# Side-chain replacements in a nanobody against a DUF4279 protein

The target was a DUF4279 domain-containing protein from Bacteroidota. The site spanned several β-strands, a neighbouring aromatic patch and a glycine-rich loop.

Target sequence: MTEQEIRELIQNELTNKEWGFTEQVLEIHTPVYQDGKIIIENIVDDNNEKIVYLPIVDEHFYLAFWIHTKNKEIIGISIEPGVSIYYKAISENYSSNDLRDITRLEITKSWNKDDQRKSNAGSYGFSCIMIEADKKPDVFERKLDILLSELMKDPDGVKKLSDLADTTIQVVIHYHNGNGMIGGPSLSDKNIKTLADLNLSIDFDFYISGNQYIS

Starting nanobody (VHH) sequence: EVQLVESGGGLVQPGGSLRLSCAASGRTFRIRDMAWYRQAPGKGRELVAGINSMGNTQYADSVKGRFTISRDNAKNTLYLQMNSLRPEDTAVYYCAAVTGRWGGIGIYPPHRYSYWGQGTLVTVSS

Modelled complex:
């Protein structure tokens, strides 16, 4: 199934609102458009299905369409949390270049102690390097697996960073306010073992936003 | 470990009504979304109605205005009130449930439902 076919299927549903849930979502939220077309931020393949993530204006969670690829039909519609997961190593004693040199992994973002913060909030009190293996929307469990697999490409470097710096996996999840149960991330026994083997902690920041459904 | 048991099926005349129930047991505190599916002879399973943990509902076009899904979380029971029944409503009706892990809200595809009942037969015939 081509991306153009996916766009047409979703655009038809957003226009026609054949699913009651689509109508409920559109009463309180607006998908992001560019040049009159919806923005698709990710398409996750799962056997004969695709999960298509649409960003929502001024929100960090997503409108998702579940599509049966063989039948070319929508089989589910949901609001999915926005999940960001990244590794960070921080130090008051080492520069970001010193930290970067300890591992062969690709660093996604960094700053040095005393660098000026952009928001006029003063300077950073520590140096930092970050690794975010997957920036696209997906479920926590897959995103964590991807990050830990990336870190395991250099387990000795990651363990050395844990010895010399404060290291953690940072999780940020944005939930829709209309969710009556904030169920959440699950770690497998393999995930827990990998975190322990790399001497890593994991930290969770949860945010809730969005209007509750009207109808 | 959630178990679902449907009841309330039977033979009814066209234009009649039935109320289906689905009792959930086990670790029911993990249930988020529930649904009714039906399967007519020689056909695949199709969604009849869904309800999320917040009470938002979705109906198949063929049953809108005639069927009402509801749930009683205190009794861990899902209901389907079926009015103005037609012969084409004849099917085995299945209760389905999914445990939420992500905090998402919506109507999910059938394979995302981890727990299914064994079904209850509804026959609409004169």
């Amino acid at each position: 199934m081509t991306e153009q076919e996916i766009r047409e299927l979703i655009q038809n549903e957003l226009t026609n609102k054949e699913w009651g849930f689509t109508e409920q979502v559109l009463e309180i939220h607006t998908p992001v458009y560019q040049d009159g077309k919806i923005i698709i931020e990710n398409i996750v393949d799962d056997n004969n299905e695709k999960i298509v993530y649409l960003p929502i204006v001024d929100e960090h969670f997503y409108l998702a369409f579940w599509i049966h690829t063989k039948n070319k039909e929508i089989i589910g519609i949901s609001i999915e949390p926005g999940v960001s997961i990244y590794y960070k190593a921080i130090s008051e004693n080492y520069s970001s270049n010193d930290l970067r040199d300890i591992t062969r992994l690709e660093i996604t973002k960094s700053w040095n102690k005393d660098d000026q913060r952009k928001s006029n909030a003063g300077s950073y009190g520590f140096s930092c390097i970050m690794i975010e293996a997957d920036k696209k929307p997906d479920v926590f469990e897959r995103k964590l697996d991807i990050l830990l697999s990336e870190l395991m490409k250099d387990p000795d470097g990651v363990k050395k960073l844990s010895d010399l710096a404060d290291t953690t996996i940072q999780v940020v999840i944005h939930y829709h306010n209309g969710n009556g149960m904030i169920g959440g991330p699950s770690l497998s026994d393999k995930n827990i073992k990998t975190l322990a083997d790399l001497n890593l902690s994991i930290d969770f920041d949860f945010y809730i936003s969005g209007n509750q459904y009207i109808s | 470990e959630v178990q679902l048991v449907e009841s309330g099926g039977g033979l009814v005349q066209p234009g009649g009504s039935l109320r289906l129930s689905c009792a959930a047991s086990g670790r029911t505190f993990r249930i988020r979304d529930m649904a009714w599916y039906r399967q007519a002879p020689g056909k695949g399973r199709e969604l009849v109605a869904g309800i999320n943990s917040m009470g938002n509902t979705q109906y198949a076009d063929s049953v809108k205005g005639r069927f009402t899904i509801s749930r009683d979380n205190a009794k861990n029971t899902l209901y389907l009130q079926m009015n103005s029944l037609r012969p084409e409503d004849t099917a085995v009706y299945y209760c389905a449930a999914v445990t939420g892990r992500w905090g998402g809200i919506g109507i999910y595809p059938p394979h995302r439902y981890s727990y299914w009942g064994q079904g209850t037969l509804v026959t609409v015939s004169s």

Every structure and change in binding described here was predicted by computation, not observed in an experiment. Each trial was compared with the parent, meaning the best design up to that point. Residues are numbered sequentially along each chain, without an antibody numbering scheme.

## Around the glycine-rich loop

The first trial combined M54→G + W102→D. In CDR2, M54 had rested against target residues G178, N179 and G180, while W102 in CDR3 had touched the target's V139. The variant was predicted to bind more tightly and became the parent.

G54 only grazed the target's G180, D102 sat near the like-charged target residue E80, and the binder's Q58 lost its contacts. These changes did not explain the gain, although the binder's D61 no longer lay near another acid, the target's E18. Shedding two bulky side chains may have let the loops settle better, but neither replacement was tested alone.

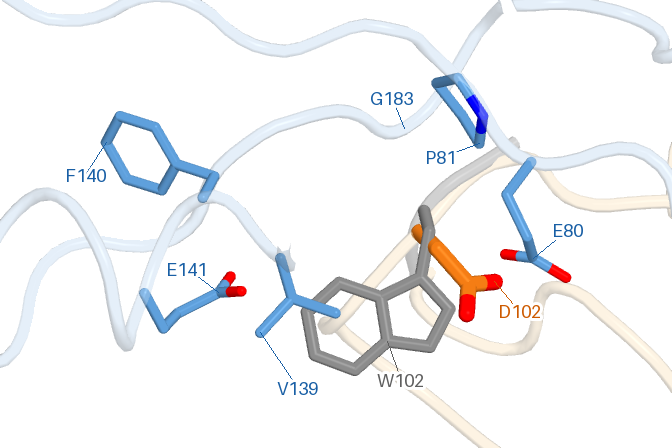
W102→D near target residues E80, V139 and E141, with the old side chain gray, the new one orange and the target's residues blue. Each close-up shows one of several predicted models, with close polar atoms joined by dashes; some don't hold up in repeat predictions, and the text doesn't count them.

Next came R32→F + N52→Y. R32 in CDR1 had brushed the target's G184, and N52 in CDR2 had lightly touched its G178 and N179. The predicted effect was strongly negative, so the parent stayed. F32 found no lasting partner, and Y52 just reached the target's F21. Aromatic rings may have suited this region, with its exposed backbone, less well than flexible or small polar groups.

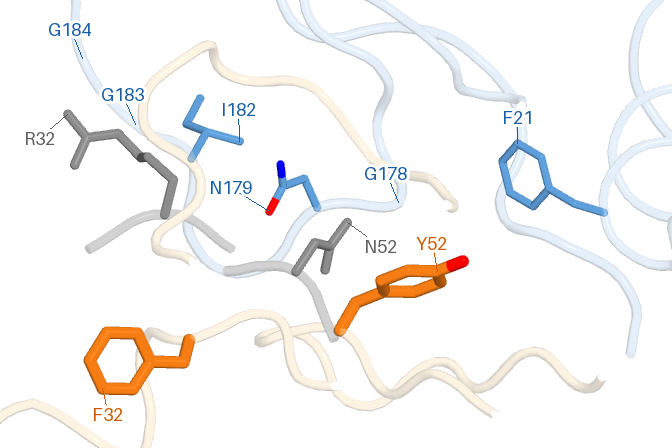
R32→F + N52→Y, with target residues F21, G178, N179 and G184.

## The strand surface

I105→S + Y108→Q changed two CDR3 residues. I105 had paired its backbone with the target's I79 and leaned on its N179. Y108 had lain against target residues W66 and S78 and hydrogen-bonded to E80. Together the replacements were expected to reduce affinity sharply, and they were dropped. The nanobody could no longer be placed reliably on the target, possibly because the smaller polar side chains offered too little packing surface.

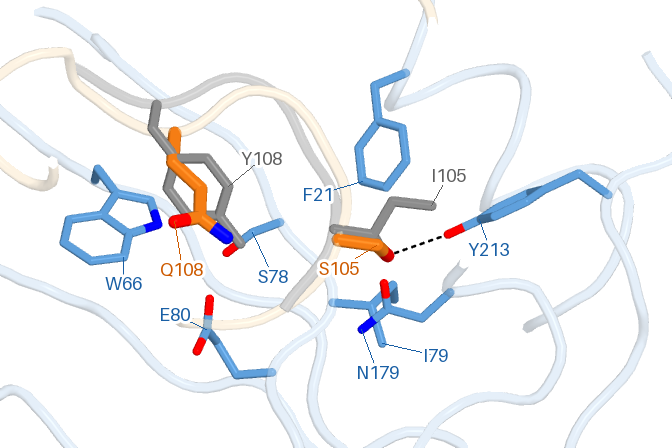
I105→S + Y108→Q, with target residues W66, S78, I79, E80 and N179.

Y108→L altered only the tyrosine that met the target's W66, S78 and E80. This variant was predicted to bind far more weakly and was not kept. Its bound position was too uncertain to assign contacts. Leucine is hydrophobic but has neither a flat ring nor a hydroxyl, which suggested that a greasy side chain was not enough here.

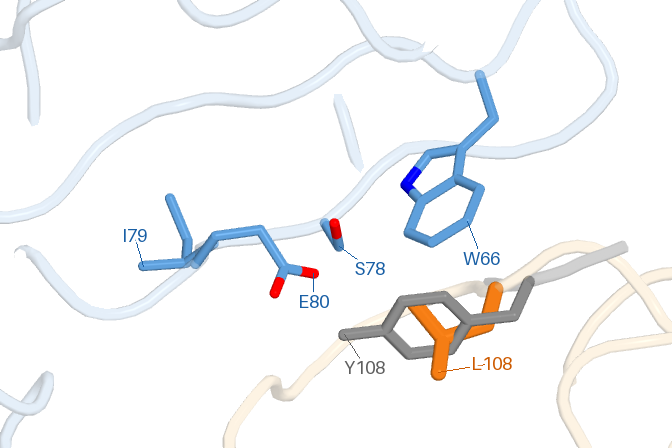
Y108→L beside target residues W66, S78 and E80.

## The CDR2 edge

N52→Y was then tried alone, replacing the asparagine that skimmed target residues G178 and N179. It was expected to hurt, and the parent was retained. Y52 made no stable contact, although the binder's R32 and S53 gained contacts with the target's M181 and N179, respectively. The ring probably fitted this polar spot poorly. The milder loss also implied that R32→F had added to the damage in the earlier pair.

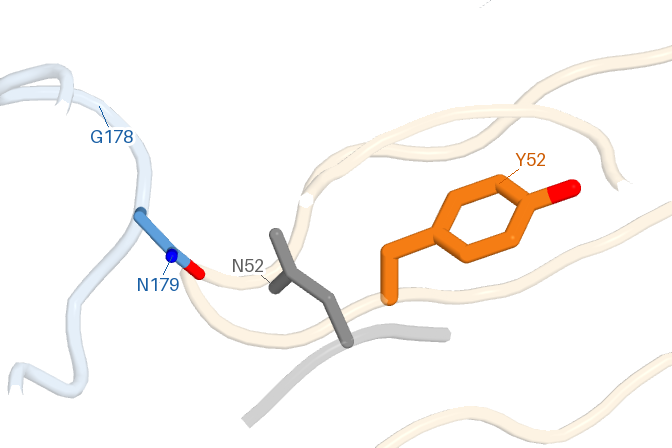
N52→Y beside target residues G178 and N179.

G54→T + G106→S gave side chains to two glycines. G54 had made glancing contact with the target's G180, and G106 in CDR3 with its F21, I77 and S78. A large drop in affinity was predicted, and both glycines stayed. No dependable bound arrangement emerged. Glycine permits close approach and unusual backbone angles, and either position may have needed that freedom.

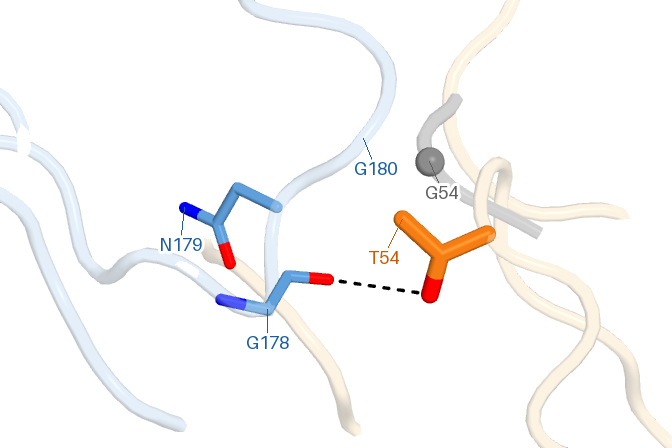
G54→T, with target residues G178, N179 and G180.

## The acidic rim and the loop backbone

H111→S replaced a CDR3 histidine that had pressed against the target's D46 and E49 and hydrogen-bonded to the latter. The predicted effect was positive, and the serine was carried forward.

S111 kept the bond to the target's E49 with less bulk. Elsewhere, binder residues N52 and N56 gained hydrogen bonds to the target's N179 and G178 backbone, respectively, and binder D102 settled against target G184. The binder's P109 and R112 lost some packing. A smaller donor may thus have improved the seating of the whole interface.

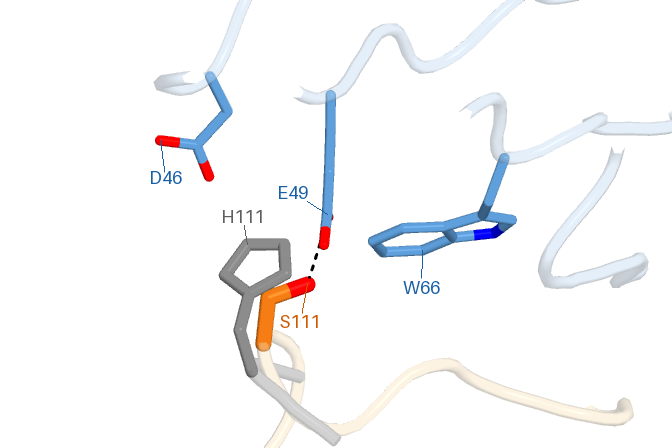
H111→S, with target residues D46, E49 and W66.

In R32→K + S53→T, the arginine had been resting on the target's G183, while the CDR2 serine had scarcely reached its M181. The pair was expected to enhance affinity and joined the parent. K32 hydrogen-bonded to the target backbone at G183 and G184, and the binder's T53 and D102 both lay against G183. Glycines leave backbone carbonyls accessible, which plausibly suited lysine's amino group, while threonine added a methyl for packing. Their separate contributions remained unknown.

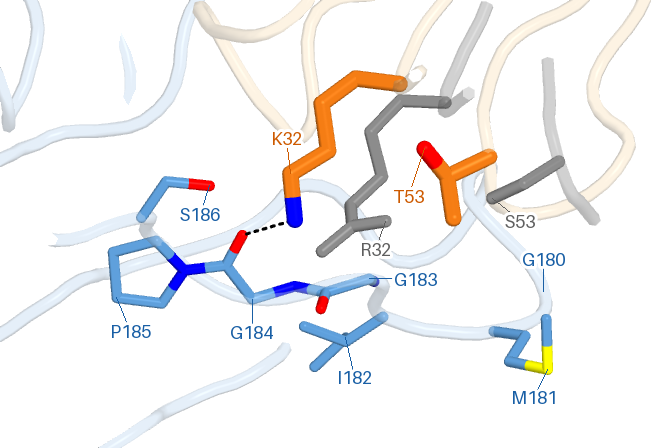
R32→K + S53→T along target residues M181, G183 and G184.

## The hydrophobic stretch of CDR3

The following trial was I105→Y + S111→M. In this parent, I105 had nestled among target residues F21, H176, G178 and N179, and S111 had bonded to the target's E49. Much weaker binding was predicted, and neither replacement was kept.

Y105 preserved the backbone pairing with the target's I79 and added hydrogen bonds to its H176 and Y213. M111 lay against target residues E49 and W66 but could not supply serine's hydrogen bond. Covering a carboxylate with a nonpolar group, or crowding position 105, may have outweighed the added contacts.

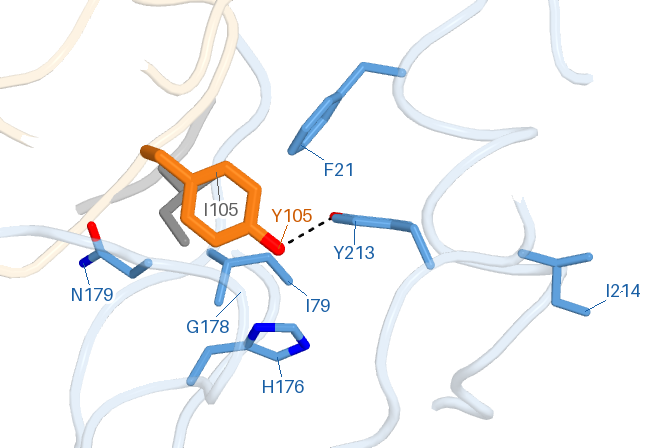
I105→Y among target residues F21, I79, H176 and Y213.

G103→L + I107→E also fell in CDR3. The G103 backbone had bonded to the target's N179, while I107 had covered the target's W19 and F21 and paired backbones with its I77. The combination was expected to hurt badly and was set aside.

The nanobody shifted, L103 had no consistent contact, and binder residues K32 and N52 lost their hydrogen bonds. E107 retained isoleucine's partners and bonded to the target's F21 backbone, and salt bridges formed elsewhere. A charge against aromatic rings, the loss of glycine's flexibility, or both probably cost more than these gains returned.

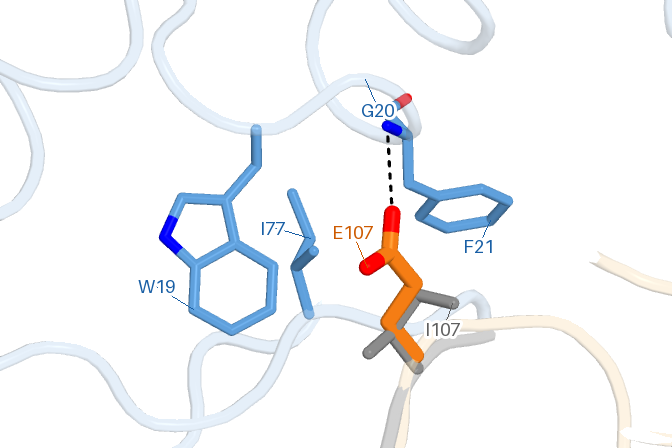
I107→E, with target residues W19, F21 and I77.

P109→W + S111→N replaced a proline seated on the target's W66 and I75, along with the serine bonded to its E49. The predicted effect was severely negative, leaving the parent unchanged. The modelled complex was too uncertain to show new contacts. Tryptophan may have been too large, or proline's rigidity may have shaped the loop, though the asparagine could also have contributed.

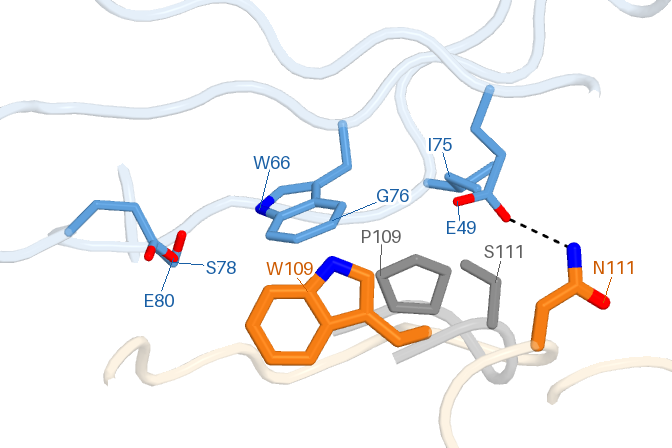
P109→W + S111→N, with target residues E49, W66 and I75.

## The borders of the site

N52→Y + R101→D involved the asparagine now bonded to the target's N179 and a CDR3 arginine near the target's similarly charged R142. Predicted binding was about the same, so the parent stood. Y52 again lacked a steady partner, while D101 bonded through its backbone to the target's E141 and touched its G184 and P185. The binder's K32 lost its hydrogen bonds to that loop. Relief of charge repulsion may have offset the tyrosine's cost.

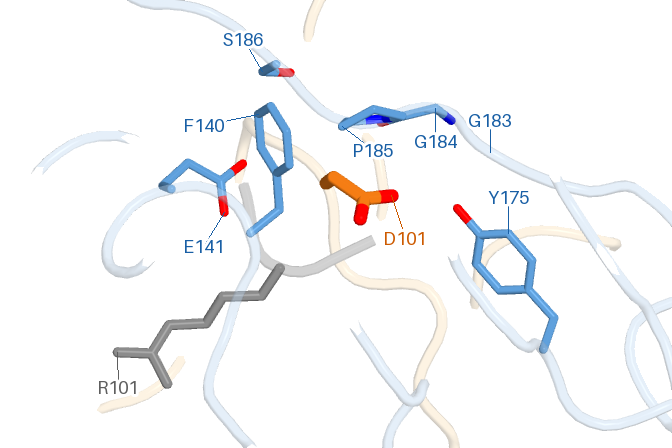
R101→D, with target residues E141, G184 and P185.

G100→D + R112→K changed CDR3 residues that had only brushed the target, G100 at E141 and R112 at W66 and E80. The expected effect was roughly neutral, and the pair was not adopted. D100 stayed marginal, and K112 rested on the target's W66. The binder's K32 gained a salt bridge to target E141 and its G54 gained backbone bonds, but K32 and D102 gave up hydrogen bonds. The trades apparently cancelled.

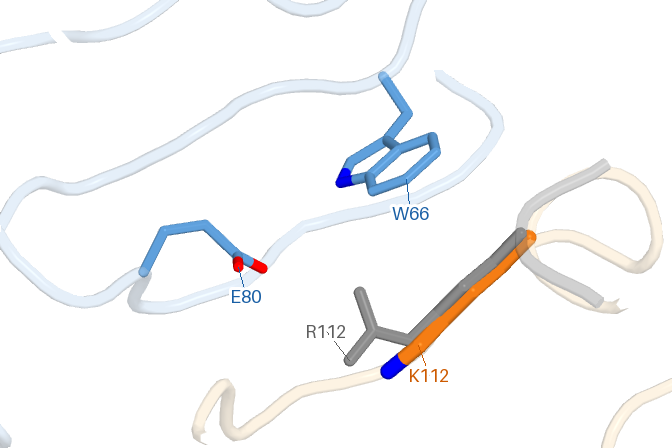
R112→K beside target residues W66 and E80.

T53→Y enlarged the CDR2 residue lying against the target's G183. It was expected neither to help nor to hurt appreciably, and threonine stayed. Y53 spread across target residues M181, I182 and G183, while the binder's D102 lost its bond to the target's Y175. The position seemed to have room for a ring without profiting from it.

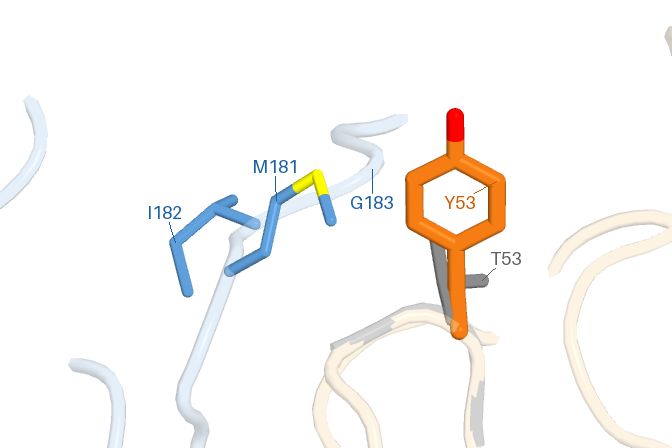
T53→Y, with target residues M181, I182 and G183.

## The whole interface

The best design carried R32→K + S53→T + M54→G + W102→D + H111→S. It was predicted to bind far more tightly than the start, and its interface was modelled with confidence.

Final sequence: EVQLVESGGGLVQPGGSLRLSCAASGRTFRIKDMAWYRQAPGKGRELVAGINTGGNTQYADSVKGRFTISRDNAKNTLYLQMNSLRPEDTAVYYCAAVTGRDGGIGIYPPSRYSYWGQGTLVTVSS

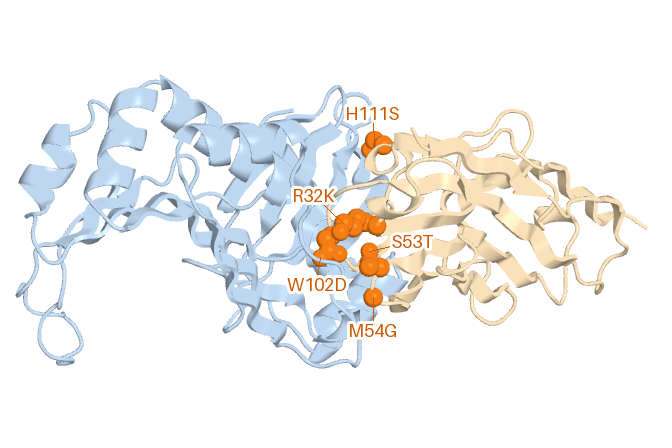
The final complex, with the target pale blue, the binder pale orange and side chains that differ from the start as orange spheres.

The predictions favored a CDR3 core in which I105 and I107 paired with the target's strand backbone and covered its aromatic patch. Beside them, an aromatic hydrogen-bond donor at 108 and a compact proline at 109 met the target's W66, and a small donor at 111 served its E49. Along the target's glycine-rich loop, the preferred binder residues were lysine at 32, asparagine at 52 and aspartate at 102 for hydrogen bonding, with threonine or tyrosine at 53 for packing.

The predictions disfavored aromatic rings at binder positions 32 and 52 and the loss of tyrosine at 108. On the evidence of paired replacements only, they also argued against serine or tyrosine at 105, charge at 107, bulk at 109, and side chains on the glycines at 54, 103 and 106.